# Fitting an antibody to a TfoX N-terminal domain

The binder covers two helical stretches and the neighbouring loops of a TfoX N-terminal domain-containing protein from Actinomycetes, a surface that mixes charged and hydrophobic side chains. All structures and binding outcomes here come from computation, and none has been measured.

Target sequence: MLQSPGLKTSGAFYAFATGNDLVVKLPAARVVQLIEAGTGRPCAPRPGRPMRQWVRLTPADAELCLAYLAEAREFVTGLATR

Starting antibody Fv: VH: QVQLQQSDAELVKPGASVKISCKASGYTYAIDYSHWAKQKPEQGLEWIGYIVSYNGFTKYNEKFKGKATLTADKSSSTAYMQLNSLTSEDSAVYFCKRTSSGHWGQGTTLTVSS VL: DIQMTQSPASLSVSVGETVTITCRASENIDEMLAWYQQKQGKSPQLLVYAADYLADGVPSRFSGSGSGTQYSLKINSLQSEDFGSYYCQHTYNSTRTFGGGTRLEIK

Co-folded model of the target and the binder:
Amino acid sequence: MLQSPGLKTSGAFYAFATGNDLVVKLPAARVVQLIEAGTGRPCAPRPGRPMRQWVRLTPADAELCLAYLAEAREFVTGLATR
Amino acid sequence: QVQLQQSDAELVKPGASVKISCKASGYTYAIDYSHWAKQKPEQGLEWIGYIVSYNGFTKYNEKFKGKATLTADKSSSTAYMQLNSLTSEDSAVYFCKRTSSGHWGQGTTLTVSS
Amino acid sequence: DIQMTQSPASLSVSVGETVTITCRASENIDEMLAWYQQKQGKSPQLLVYAADYLADGVPSRFSGSGSGTQYSLKINSLQSEDFGSYYCQHTYNSTRTFGGGTRLEIK
């Protein structure tokens, strides 16, 4: 499915890279907001329903890429402490 | 929940410039896209462009290049749109939409009167 | 730019009827399409994103569908609060073109 090793925090995946895209785990409301704005695309390896907390992004530069990675890492770290 | 507050209605003369603001209150993401749209009275929505708060990157609808200039201030969580060389065709309600919010701003009415 | 052709421009219907509004894109937008509702004097409200996913809090009588260049918004069993204007918008690339809108009025 993904073409590169994933990044983990607290034993959980929060990001994958594939081609020029970044696939990150974020809160469901954030995923919707990014897709609505056209900044992200549904992460939908299966037709019909995207994964609710995963989004595919094409950051314009490395700075944006690192900022999204930080968002995702923070989110997933928060899940692990629950 | 992020709330958006746009600046008050403006009445200006042709040829002037105006700067409309869109302030977010509450938590905003470091990467926040601020989109702007125009709606003339009794007409549809037109997309103007966006600015990314993190690095100031902008993208414009070609129709609005030279008319609109987008800026953002991260420290105040405020996005701005300046409209230049105003004519009566610029009279409209202007809305902001930010990717940190599930809602659009309330709109700012601009009236350009000769 | 990708052009969005929305139809009909206006529609007069009764409560309880089923309504379909369509948008055609000038090129493939790969299901990157949103639907908005706008009540008179208010800001747009998101109904559907990515062609067929309902936004939180949107009643199930609303549904989106389509692929490629052809998209629809369907409202089953229309309610009085559904009157207003509806807009599609593509979110496929760096531009964000809106359809021309559909004014939905009570008959």

Numbering is sequential along each chain. Binder residues carry the label VH or VL, and unlabelled residues belong to the target. Each design is made from, and compared with, the best so far, called the incumbent.

## Around the target's R30–A37 helix and R41 loop

What does the swap VH K97Y do in CDR-H3?

Result: Predicted affinity falls sharply, and the starting design stays. The lysine forms a salt bridge with target E36, which neutral tyrosine cannot do. Lost charge pairing and added bulk are plausible causes, but the new complex is too uncertain to inspect.

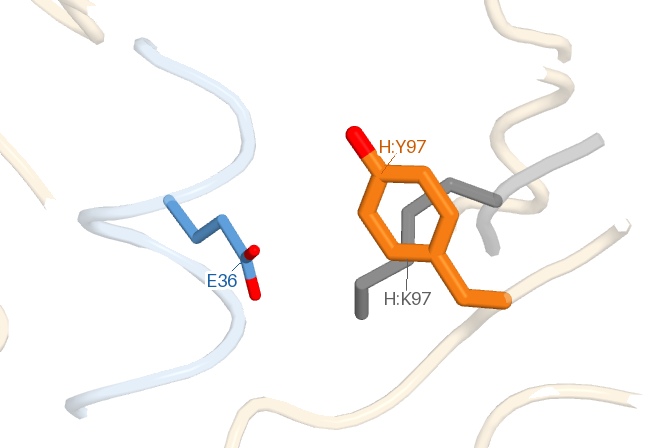
VH K97Y beside target E36, with the old side chain gray, the new one orange and the target blue. Dashes in these pictures mark polar contacts in a single prediction; the discussion ignores those that don't recur across predictions.

How does the framework swap VL Y49P fare?

Result: Predicted affinity falls steeply, so the swap is dropped. The tyrosine lies against target V32 and I35, while the proline design has no reliably modelled binding position. Proline probably gives up that hydrophobic cover and may distort the backbone.

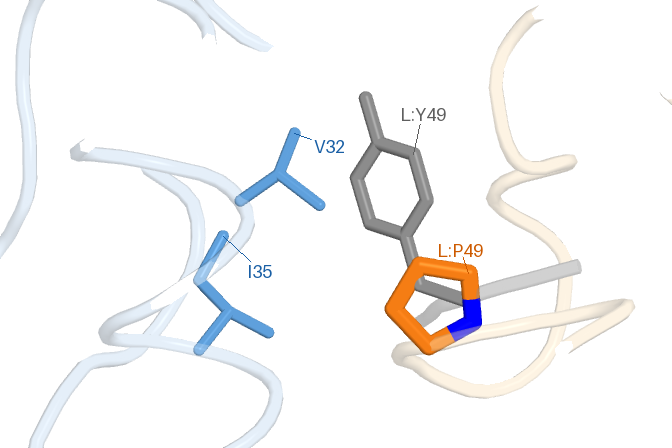
VL Y49P with target V32 and I35.

What follows from combining VH Y29P and VH T99R?

Result: A large fall in predicted affinity rules out the pair. In the incumbent, VH Y29 rests on R30 and E71, and VH T99 grazes R30, Q33 and A37. No dependable structure emerges afterwards. Proline might strain CDR-H1, or arginine might repel R30, but the effects cannot be separated.

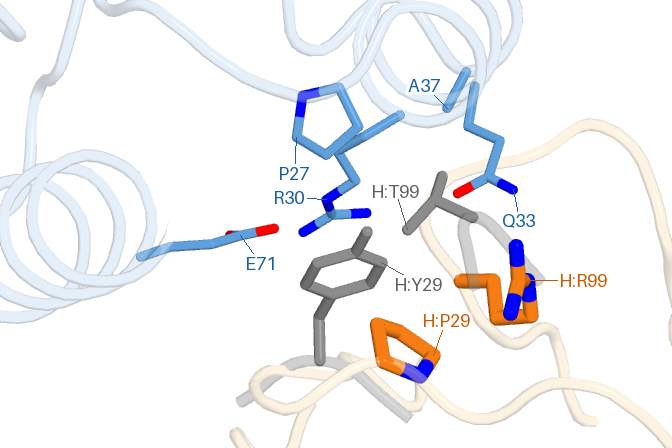
VH T99R and VH Y29P near target R30, Q33, A37 and E71.

What about VH G102I with VL Y92L?

Result: Predicted affinity falls, and neither swap is kept. Where glycine brushes Q33, isoleucine meets E36, while VH T99 gains packing on A37 and VL Y49 on E36. However, leucine hardly reaches R41, which VL Y92 holds through packing and a backbone hydrogen bond. That loss may outweigh the gains, though either swap could be responsible.

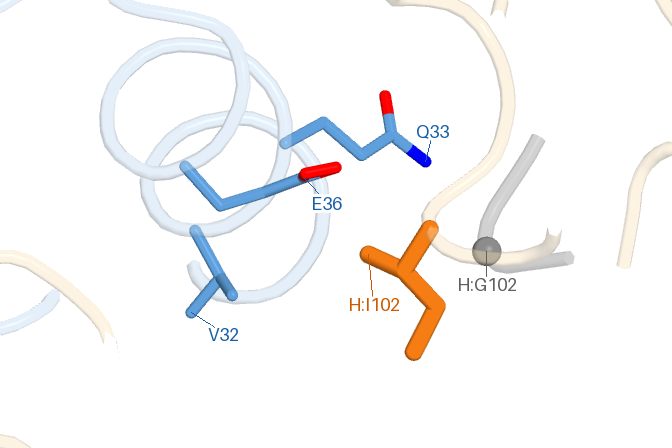
VH G102I with target V32, Q33 and E36.

How does a design with VH F57Y and VL M32Q compare?

Result: Predicted affinity rises, making this the incumbent. Neither ring at VH 57 touches the target steadily at this stage. Glutamine lies against R41 as methionine does, and VL Y92 loses its packing there. A polar amide may suit an arginine neighbour, but the contacts neither explain the gain nor assign it to one swap.

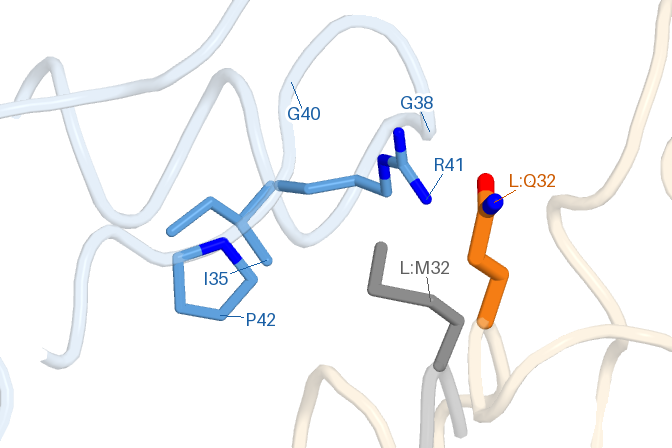
VL M32Q near target I35, G38, R41 and P42.

What is the effect of VH S100D in CDR-H3?

Result: Predicted affinity falls a long way, and serine stays. Its backbone hydrogen bond to Q33 gives way to a glancing contact, and VH Y29 parts from E71. One possible cause is that a negative charge sits poorly beside the helix bearing E36.

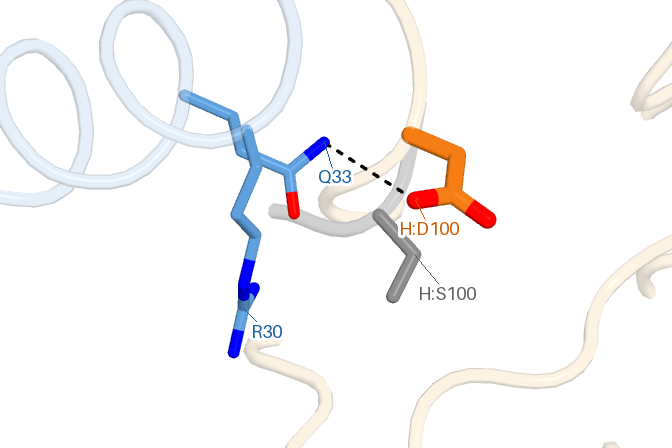
VH S100D with target R30 and Q33.

What happens with VH Y29Q in CDR-H1?

Result: Predicted affinity holds about level, leaving the incumbent in place. Glutamine keeps the contact with R30 but not with E71, suggesting that the ring and its reach to E71 are dispensable.

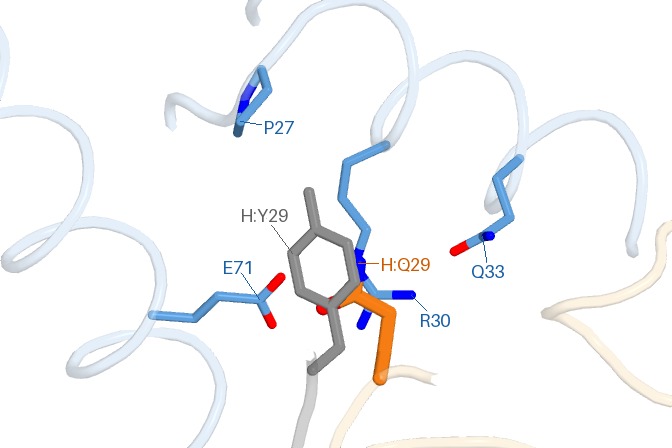
VH Y29Q near target P27, R30, Q33 and E71.

How does VL Y49M fare?

Result: The design is set aside after a large fall in predicted affinity. Methionine touches I35 and E36 instead of V32 and I35, while VH N55 gains contact with E63. Since proline also fares badly here, the helix seems to favor tyrosine's broad, rigid ring over a merely hydrophobic side chain.

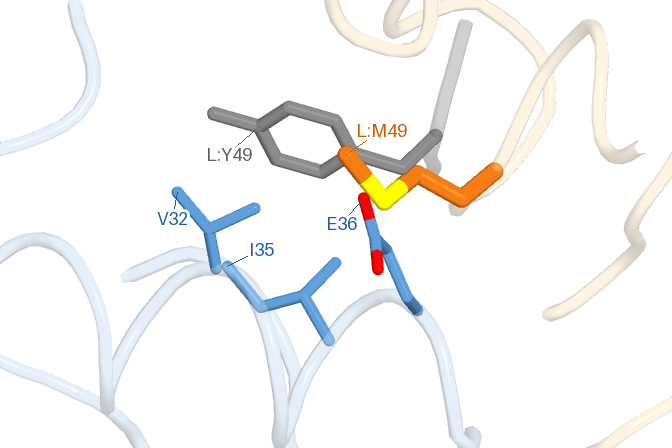
VL Y49M with target V32, I35 and E36.

## The target's A37–T39 turn and its surroundings

What does VH Y33E do in CDR-H1?

Result: Predicted affinity rises, and the swap is carried forward. Tyrosine only leans on T39, whereas glutamate keeps that contact and adds a hydrogen bond. A carboxylate is a good acceptor, which plausibly explains the gain. Neighbours shift too: VH H35 meets A37, VL R96 settles against G38, and VH T99 gains a backbone hydrogen bond to R30 as VH S100 loses its own to Q33.

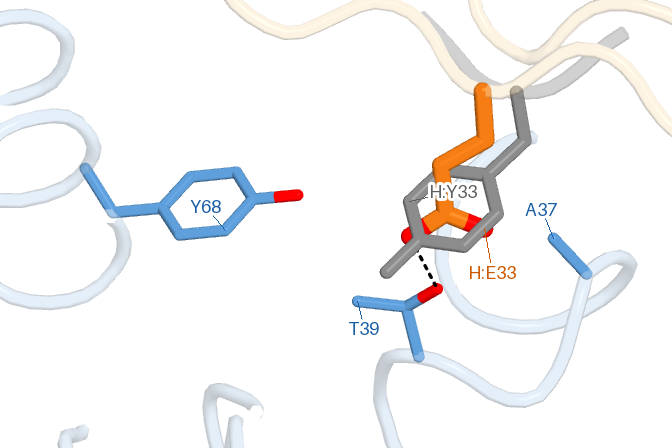
VH Y33E with target A37, T39 and Y68.

What comes of pairing VH I31F with VL T91E?

Result: Predicted affinity falls heavily, and both are discarded. Phenylalanine retains the backbone hydrogen bond to R30 but lies on A70 and E71 instead of A67 and Y68. Glutamate keeps threonine's contact with G38 and loses A37. VH H35 also leaves A37, and VH Y54 leaves E63 and L64. Gains elsewhere, including a salt bridge from VL D30 to R41, do not compensate. The ring may be too large or the acid poorly placed, and neither is tested alone.

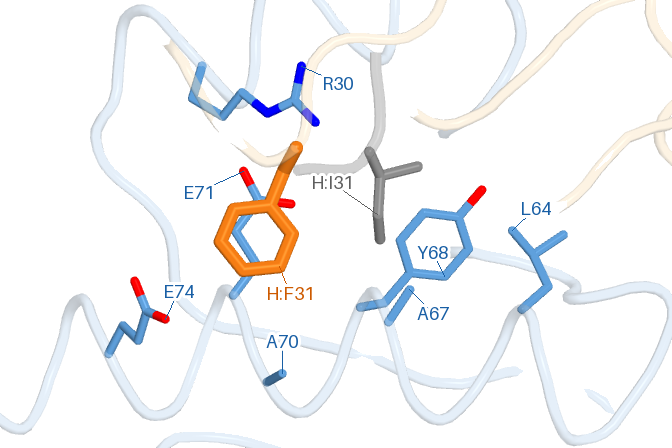
VH I31F near target R30, A67, Y68, A70 and E71.

What is the effect of VL R96K in CDR-L3?

Result: There is little change in predicted affinity, so arginine stays. It packs against A37 and G38 and hydrogen-bonds to their backbone, whereas lysine only skims them. VH H35 also loses A37, and VH V52 loses L64. These contacts apparently matter less than the structure suggests.

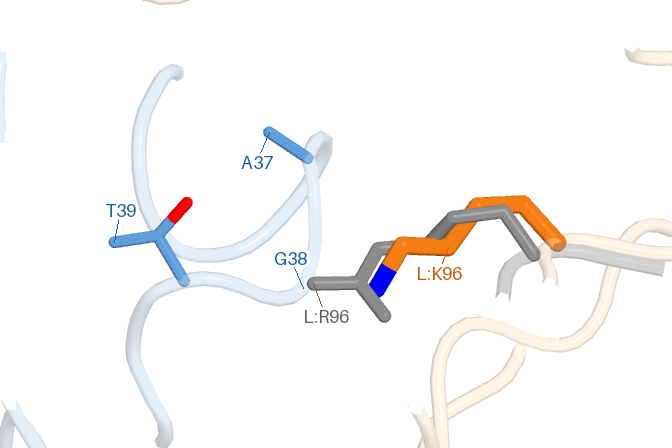
VL R96K with target A37, G38 and T39.

And VL S94G, in the same loop?

Result: Predicted affinity rises, giving a new incumbent. Neither residue has a lasting contact with the target. Elsewhere, VH T99 trades its hydrogen bond to R30 for packing on A37, VL Y49 reaches E36, VH H35 leaves A37, and VL Y36 loses its hydrogen bond to E36. Glycine may let the loop relax, but the contacts offer no direct explanation.

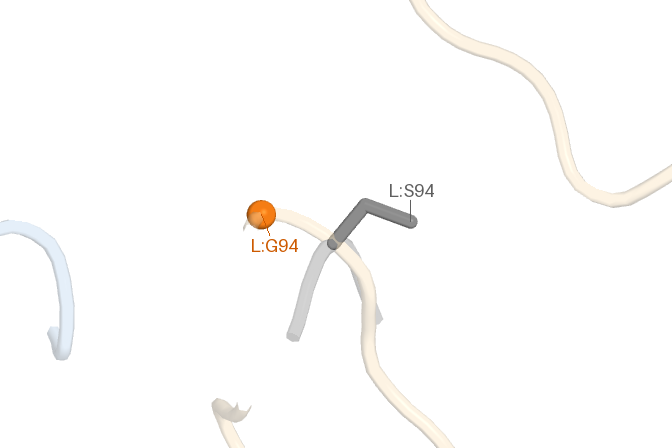
VL S94G, with no target residue close enough to draw.

## Where the VH loops meet the two helices

How does VH S100T compare?

Result: Predicted affinity is essentially unchanged, and the incumbent stands. Threonine rests against Q33, which serine now only grazes, without evident benefit. Given the aspartate design, this position appears to prefer a small, neutral side chain.

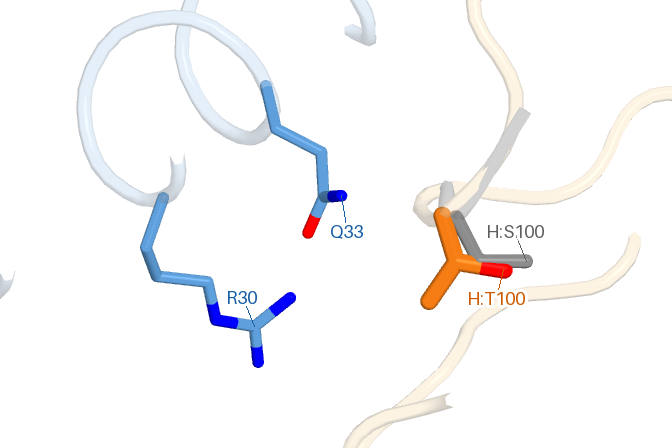
VH S100T with target R30 and Q33.

What does VH Y54H do in CDR-H2?

Result: Predicted affinity stays about the same, and tyrosine is retained. It covers E63, L64 and A67, while the smaller histidine ring covers only L64 and A67. The contact with E63 seems to add little.

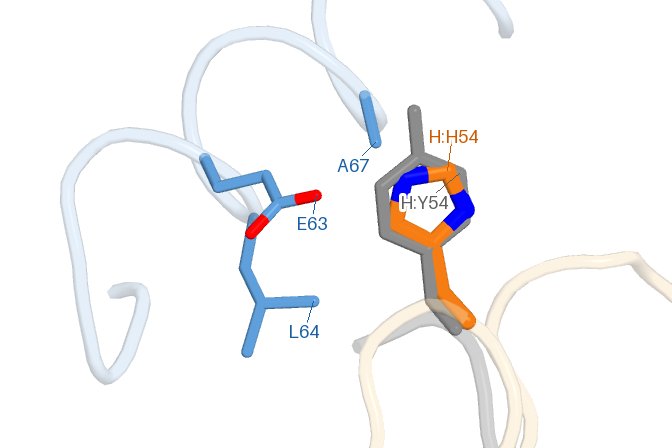
VH Y54H with target E63, L64 and A67.

What about VH S34A together with VH Y54L?

Result: The pair leaves predicted affinity about level and is not adopted. Neither serine nor alanine at VH 34 engages the target steadily, and leucine keeps only L64 of the tyrosine's partners. An aromatic ring looks optional at VH 54, unless alanine masks a loss.

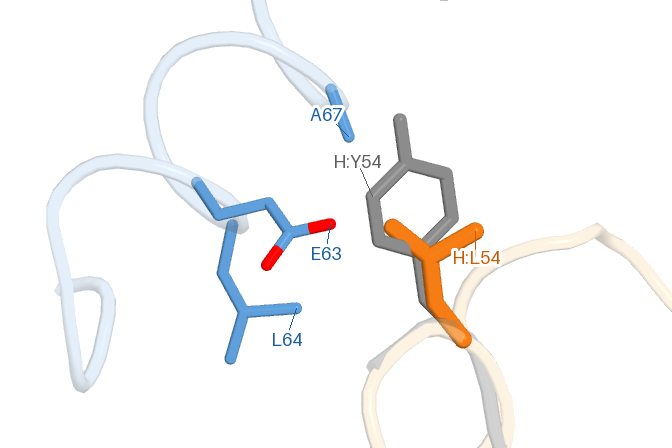
VH Y54L with target E63, L64 and A67.

What follows from VH I31P with VL D56E?

Result: Predicted affinity scarcely moves, so the incumbent remains. Proline preserves the backbone hydrogen bond to R30 and the packing on A67 and Y68, and adds L64. Either acid at VL 56 merely brushes E36. VH T99 gains L34, while VH Y29 loses E71. A compact nonpolar residue seems sufficient at VH 31, though the swaps are assessed only together.

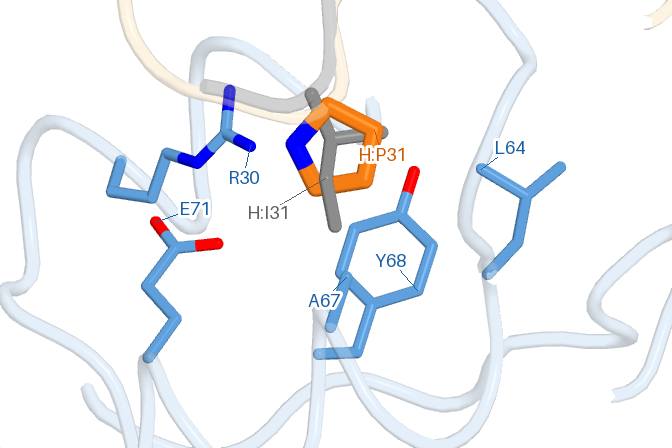
VH I31P near target R30, L64, A67 and Y68.

## The whole interface

The best design carries VH Y33E, VH F57Y, VL M32Q and VL S94G, and its predicted affinity is far above that of the start.

Final sequence: VH: QVQLQQSDAELVKPGASVKISCKASGYTYAIDESHWAKQKPEQGLEWIGYIVSYNGYTKYNEKFKGKATLTADKSSSTAYMQLNSLTSEDSAVYFCKRTSSGHWGQGTTLTVSS VL: DIQMTQSPASLSVSVGETVTITCRASENIDEQLAWYQQKQGKSPQLLVYAADYLADGVPSRFSGSGSGTQYSLKINSLQSEDFGSYYCQHTYNGTRTFGGGTRLEIK

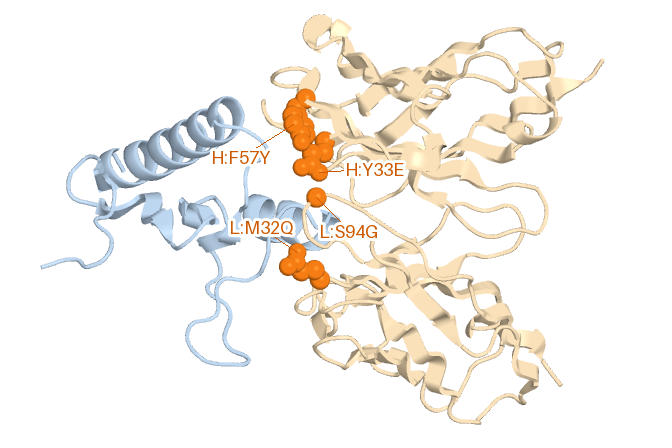
The final complex, with the target pale blue, the binder pale orange and side chains that differ from the start as orange spheres.

In this confidently modelled interface, CDR-H2 has a wider footprint than at the start: VH V52 lies on L64, VH N55 hydrogen-bonds to D61 and E63, and VH Y57 now reaches A60.

Along the helix bearing E36, the predictions favor tyrosine at VL 49 and a small neutral residue at VH 100. They also prefer lysine to tyrosine at VH 97, although its salt bridge is not among the final contacts. They favor glutamate at VH 33 as a hydrogen-bond partner for T39 and, more tentatively, a compact nonpolar residue at VH 31 against A67 and Y68. Glycine at VL 94 helps, apparently indirectly, while VL Q32 beside R41 and VH Y57 are supported only as a pair.

There is latitude for glutamine at VH 29, histidine or probably leucine at VH 54, and lysine at VL 96. The predictions argue against aspartate at VH 100 and proline or methionine at VL 49. They also disfavor the combinations VH Y29P with VH T99R, VH G102I with VL Y92L, and VH I31F with VL T91E.